Designing a small binder for a fungal beta-xylanase

How does a small protein hold on to a surface that mixes oily side chains with exposed backbone? The side chains call for nonpolar cover, while the backbone needs hydrogen-bond partners once water is displaced. That is the problem posed by our site on beta-xylanase from Agaricomycetes. Every structure and binding change here is a computer's prediction, and none has been observed in an experiment.

The target sequence is: MLSSIEIFNDDGTIRQDVFSETTGMDFIATAFRAARAADPNAKLYANDFNIEGPGVKATAYQNLIKTLQSQGVPIDGIGMQAHFIVGELPPNIQQNIQAFVNLGVEVAITELDVRMTLPSTPALLAQQQKDYQTVIQACANVPKCVGVTLWDFTDKFSWVPGTFAGQGAACPWDENLVQKPAFQGIVNGFS

Our starting minibinder, 63 residues long, is: MTEDQKKMIEIFRQFQPDEDILEEAVKMPNEDLTFFKKDGKIAAELIATDDETGKRLKSKPFQ

Computed backbone of the complex, before any changes:
């Protein structure tokens, strides 16, 4: 999987650090061509957050894929980071994954976690289990969704408390490396 | 070996990793578990980064 720049703002405009709008598209195309040349066997992905359900940013990535393909620029897949808040999954995740696959790319969920406002409660942990199951099922039901990677597997090393004050408990193992209900959600999602 | 490292080894062994990836995985805080479907069953892979070389190490798929 090629590590790539997060290309768009949430409103679907190109991020300022990708250059101007015109230069930004040429830069993106150049980067993908260079990556293919550097390692012909690597799968080339664009990877970003807030694209796991239908919306303006997801549409911008779909249009980017179409543009790159029309120009003969190699792109093999899209990575969906899947940093979610418990009980607040976007709707239609499976449909959105399928929409990308229909463009001729594969999809990976690359950085899944489901955070909550602390302290965790049995109700929040039960909802987290359901959320993990929903995300896993969405990928498992689409053959070209190639897998789901956790970011991290344990609350002990999670990025969440350092990034989102008062939030945490996002992972399938807790800070004591004890398995949480969320892991059964992962198992159930592949059933 | 720390108590946390012992617990992590126990968790990762259920994925049957090669021993060299297991040794690297317990040193790194950002090891990743990837889950996917293979032959109609759940499969998993453990991914670790060698802290001396920066090289990514991936276990054989576990089912």
């Amino acid at each position: 999987m090629l590590s790539s720049i997060e290309i768009f703002n949430d409103d679907g405009t190109i991020r300022q650090d990708v250059f101007s709008e015109t230069t930004g598209m040429d830069f993106i195309a150049t980067a993908f061509r260079a990556a293919r040349a550097a390692d012909p066997n690597a799968k080339l992905y664009a990877n970003d957050f807030n694209i796991e359900g239908p919306g303006v940013k997801a549409t911008a990535y779909q249009n980017l894929i179409k543009t790159l393909q029309s120009q003969g620029v190699p792109i093999d897949g899209i990575g969906m980071q899947a940093h979610f808040i418990v009980g607040e999954l976007p709707p239609n995740i499976q449909q959105n994954i399928q929409a990308f696959v229909n463009l001729g790319v594969e999809v990976a969920i690359t950085e899944l976690d489901v955070r909550m406002t602390l302290p965790s409660t049995p109700a929040l942990l039960a909802q987290q289990q359901k959320d993990y199951q929903t995300v896993i099922q969405a990928c498992a039901n689409v053959p070209k969704c190639v897998g789901v990677t956790l970011w991290d597997f344990t609350d002990k090393f999670s990025w969440v408390p350092g990034t989102f004050a008062g939030q945490g408990a996002a992972c399938p193992w807790d800070e004591n490396l004890v398995q949480k209900p969320a892991f059964q959600g992962i198992v159930n999602g592949f059933s | 070996m720390t108590e946390d490292q012992k617990k992590m080894i126990e968790i990762f062994r259920q994925f049957q990793p090669d021993e060299d990836i297991l040794e690297e995985a317990v040193k790194m805080p950002n090891e990743d578990l990837t889950f996917f479907k293979k032959d109609g069953k759940i499969a998993a892979e453990l991914i670790a980064t060698d802290d001396e070389t920066g090289k990514r190490l991936k276990s054989k798929p576990f089912q």

The binder's first strand pairs with the backbone of target V148 and L150. Its first helix lies against target F153, F157, W173 and L177, with binder D4 forming a salt bridge to target K156, and its second strand brings I42 to target V187 and F190. Each trial makes a mutation in the binder and compares it with the working design, the best so far.

We begin with N30->K, in the first strand, where the asparagine only grazes target D152. The mutant comes out ahead in the prediction and becomes the working design. The lysine rests against target W151, and binder F15 gains contact with target W173 and F183. Lysine's long, positively tipped chain may suit an aromatic ring beside an acidic residue.

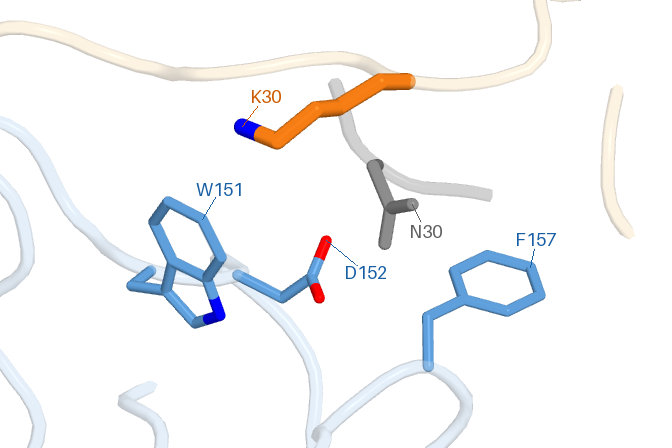
N30->K near target W151, D152 and F157, with the old side chain gray, the new one orange and target residues blue. In every panel, a dashed line is a polar contact in that particular model; the description keeps to bonds found in a majority of the models.

Next is E52->K, at a loop glutamate with no lasting target contact. Predicted affinity is essentially unchanged, so E52 stays. The lysine finds no partner either, although binder K7 picks up a hydrogen bond to the backbone of target N176.

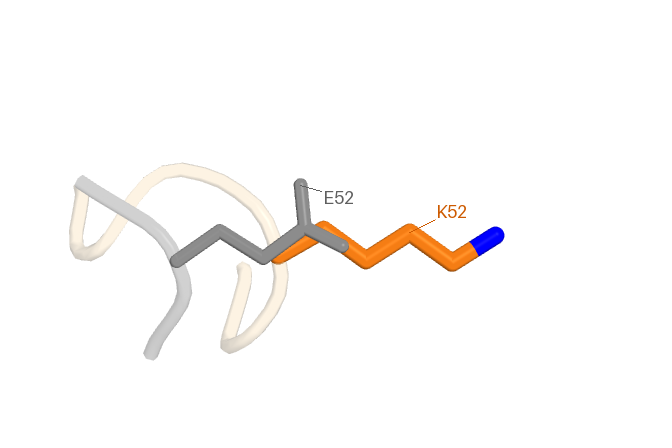
E52->K, with no target residue close enough to draw.

F35->R replaces a first-strand phenylalanine that pairs with the backbone of target V148 and nestles among L150, F183, I186 and F190. The calculation strongly disfavors it, and the binder can no longer be placed reliably. Presumably this nonpolar hollow needs filling and offers nothing to compensate a buried charge.

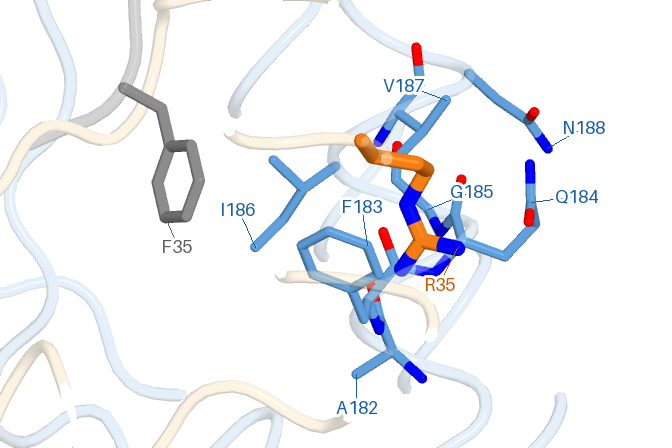
F35->R laid onto the earlier design's pose, with target residues A182 through N188.

On the same strand we try L33->F. The leucine pairs with the backbone of target L150 and touches F153 and W173. This mutation is predicted to be tolerated, without gain, and leucine stays. Phenylalanine keeps all those contacts, suggesting room for either hydrophobic shape.

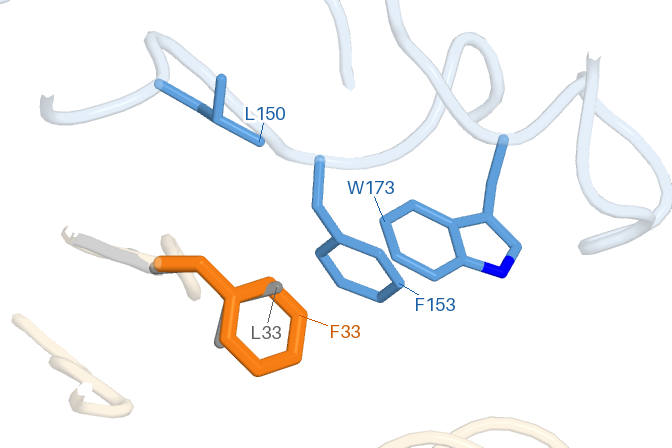
L33->F beside target L150, F153 and W173.

K37->Y changes a first-strand lysine that hydrogen-bonds to the backbone of target F190. The prediction hardly moves, and we keep lysine. Tyrosine retains that bond and leans on target A140 and F190, apparently to little benefit.

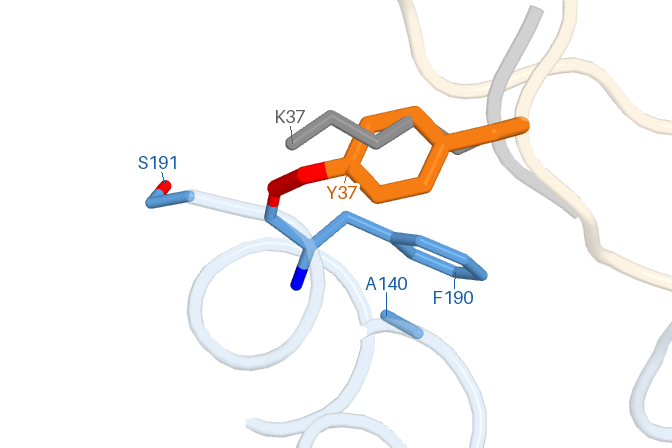
K37->Y near target A140, F190 and S191.

K37->N puts a shorter side chain in place of that same hydrogen-bonding lysine. Predicted affinity is again level, and K37 remains. Asparagine touches target F190 without the hydrogen bond, so that bond appears dispensable.

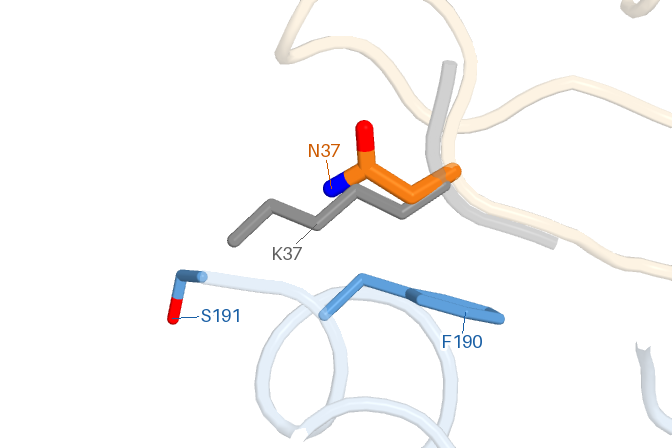
K37->N near target F190 and S191.

With L33->R we return to the leucine that pairs with target L150 and lies against F153 and W173. The mutant is predicted to bind far more weakly and is dropped. Arginine keeps the backbone pairing and F153 and adds a salt bridge to target D152, but loses W173, while binder F35 leaves target F183. The ion pair probably cannot repay the disturbed hydrophobic packing.

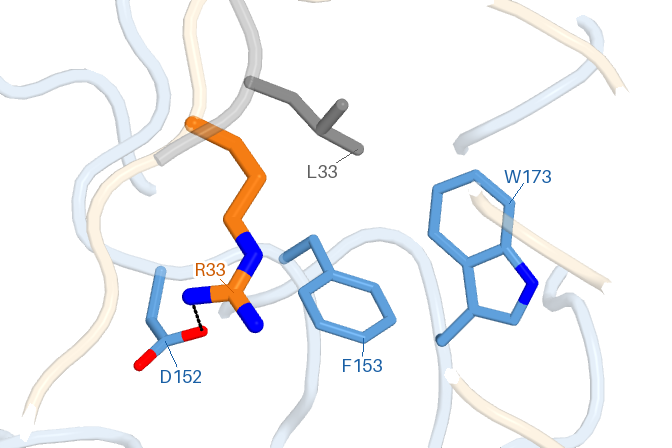
L33->R with target D152, F153 and W173.

In the first helix, K7->R alters a lysine resting on target L177. The calculation has no real preference, so lysine stays. Arginine keeps L177 and hydrogen-bonds to the backbone of target N176, as lysine does in some models; the two seem interchangeable.

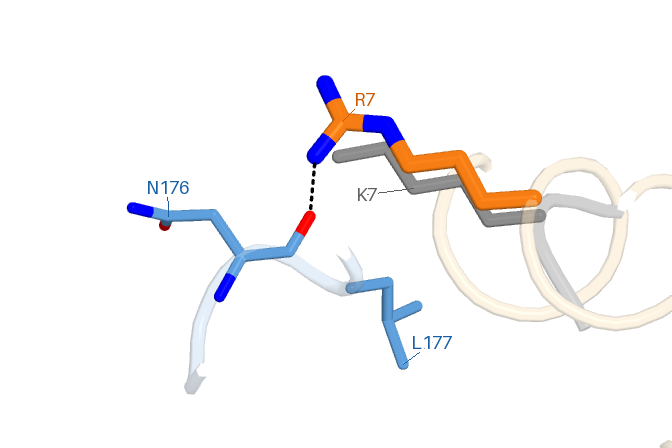
K7->R beside target N176 and L177.

Q16->M changes a loop glutamine that has no persistent contact with the target. Predicted affinity is higher, and M16 joins the working design. Methionine makes no stable contact either, though binder T34 now touches target G147. The effect may be indirect, through the binder's own fold, but the contacts do not establish that.

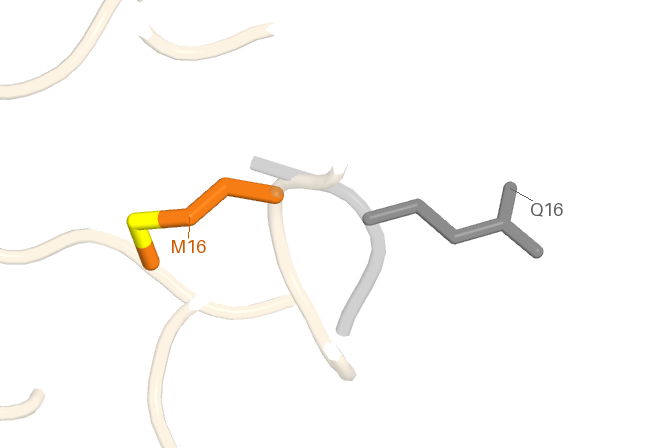
Q16->M, with no target residue near enough to show.

Now comes F36->Y, at a first-strand ring that merely brushes target V146, G147 and F190. It is predicted to be neutral and is not kept. Tyrosine brushes the same residues, its hydroxyl apparently adding little.

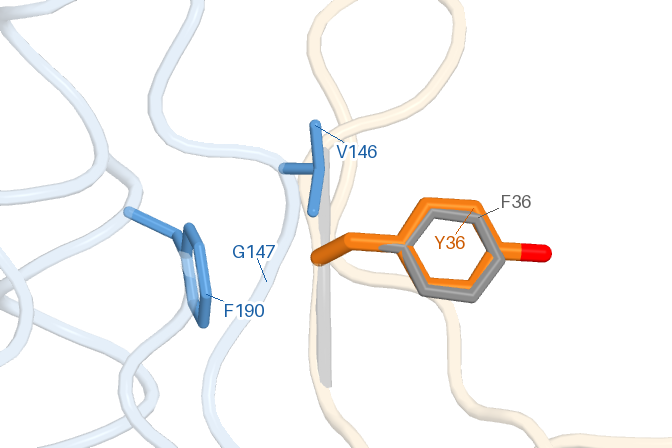
F36->Y near target V146, G147 and F190.

K30->I replaces the lysine lying against target W151. This mutant comes out far behind in the prediction. Isoleucine holds no regular target contact, and its short, branched chain may fit this spot poorly.

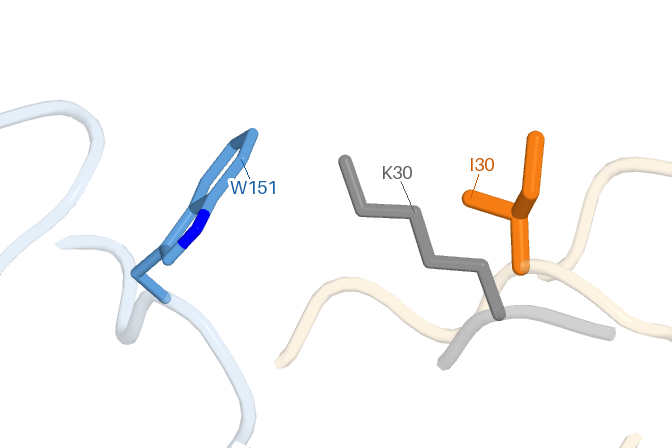
K30->I beside target W151.

K30->Y offers an aromatic ring in place of that lysine on target W151. Predicted binding is about the same, and lysine stays. Yet tyrosine also lacks a lasting contact, so losing W151 cannot by itself explain the isoleucine result.

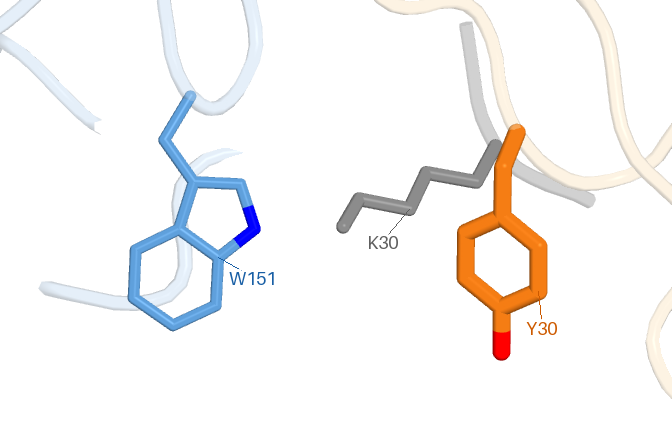
K30->Y beside target W151.

M8->W enlarges a first-helix methionine that sits among target F153, F157 and L177. The calculation disfavors it. Tryptophan retains only F153; binder D4 also loses target L177, and binder K37 its hydrogen bond to target F190. The rigid, bulky ring probably shifts the binder where flexible methionine could conform.

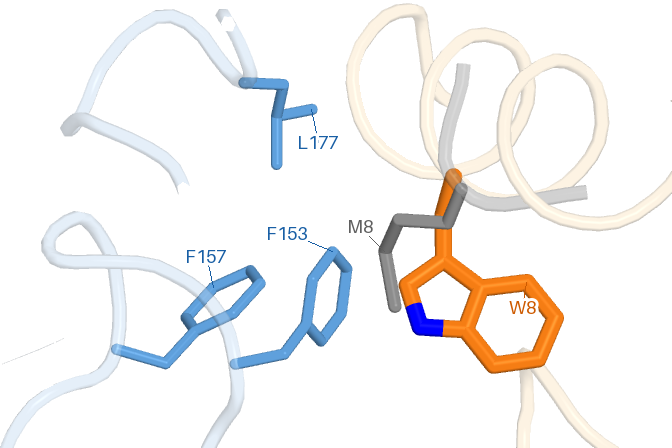
M8->W among target F153, F157 and L177.

K30->W tries a larger ring at the lysine touching target W151. Predicted affinity is lower, and K30 remains. Tryptophan settles on no target partner, and the contacts do not tell us why it fares worse than tyrosine.

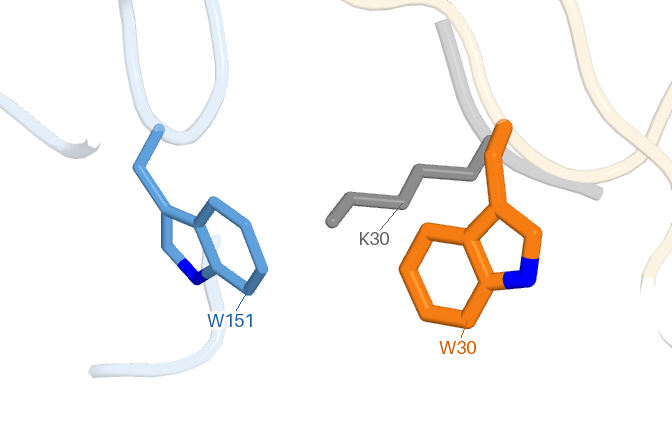
K30->W beside target W151.

I11->T changes a first-helix isoleucine wedged against target F153, W173 and L177. The mutation is predicted to be severely damaging. Threonine holds only W173, and binder D4 slips off target L177. A smaller, more polar side chain likely covers this oily patch inadequately.

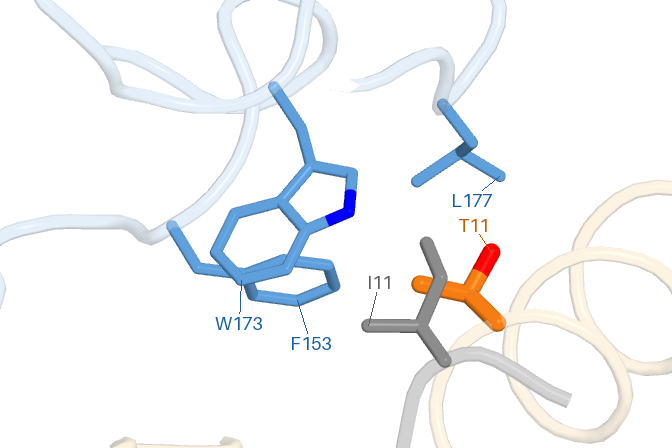
I11->T with target F153, W173 and L177.

We revisit L33->R, now with M16 present, where the leucine pairs with target L150 and touches W173. Once more it falls far behind in the prediction. Arginine forms its salt bridge to target D152 but loses both of leucine's contacts; binder F35 loses target F183, and binder K37 its bond to target F190. The charge seems to pull the strand out of place.

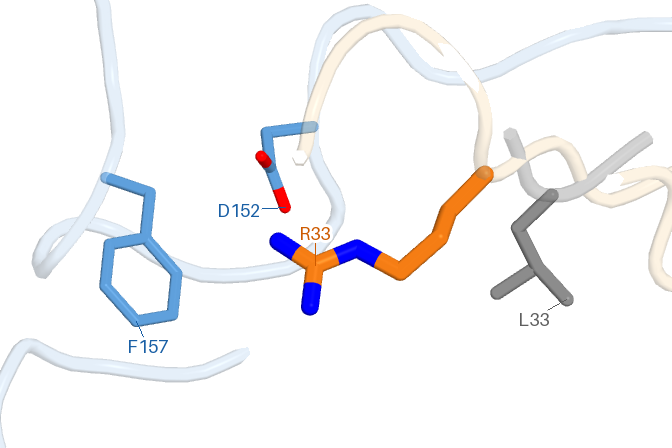
L33->R near target D152 and F157, with the old binder laid onto the new pose.

E23->K reverses a charge in the second helix, where the glutamate has no consistent target contact. It is predicted to be advantageous and enters the working design. Lysine has no such contact either, while binder I11 loses target F153 and binder F15 loses target W173. These changes do not explain the gain, though longer-range electrostatics might contribute.

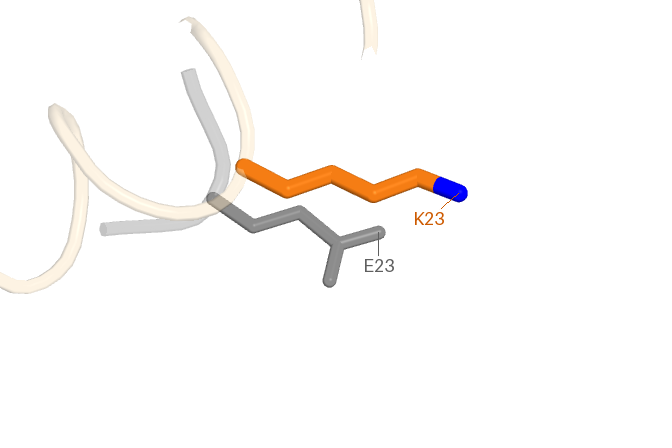
E23->K, with no target residue within drawing range.

The best design overall therefore carries N30->K, Q16->M and E23->K. It is predicted to bind far more tightly than the starting design, with a confidently modelled interface.

Its sequence is: MTEDQKKMIEIFRQFMPDEDILKEAVKMPKEDLTFFKKDGKIAAELIATDDETGKRLKSKPFQ

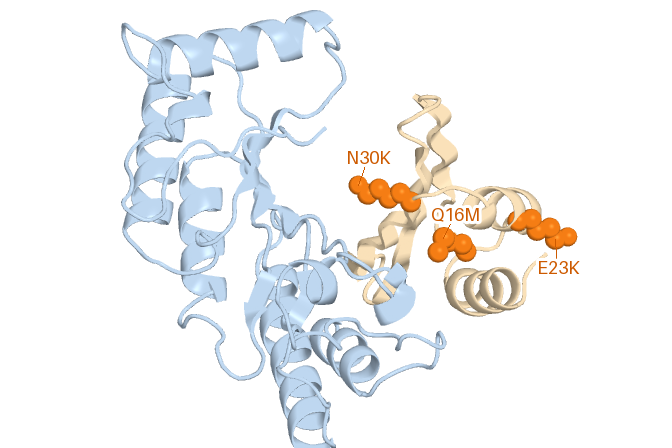
The whole final complex, target pale blue and binder pale orange, with side chains that differ from the start as orange spheres.

So what does this target want? The predictions favor a strand paired with the backbone of target V148 and L150, carrying hydrophobic side chains: phenylalanine at binder position 35 for the hollow around target F183, I186 and F190, and leucine or phenylalanine at 33 near target F153. On the helix, they favor flexible methionine at 8 and nonpolar isoleucine at 11 to cover the patch around target F153, W173 and L177. Binder D4, F12, F15, T34 and I42 also contribute contacts, but were never varied.

At binder position 30, the predictions favor lysine beside target W151, with tyrosine about equal. Positions 7, 36 and 37 accept the alternatives tried, and M16 and K23 are favored despite lacking stable target contacts. The calculations warn against arginine at 33 or 35, threonine at 11, tryptophan at 8, and isoleucine or tryptophan at 30. Above all, they favor keeping the hydrophobic center well fitted, even when a new salt bridge is on offer.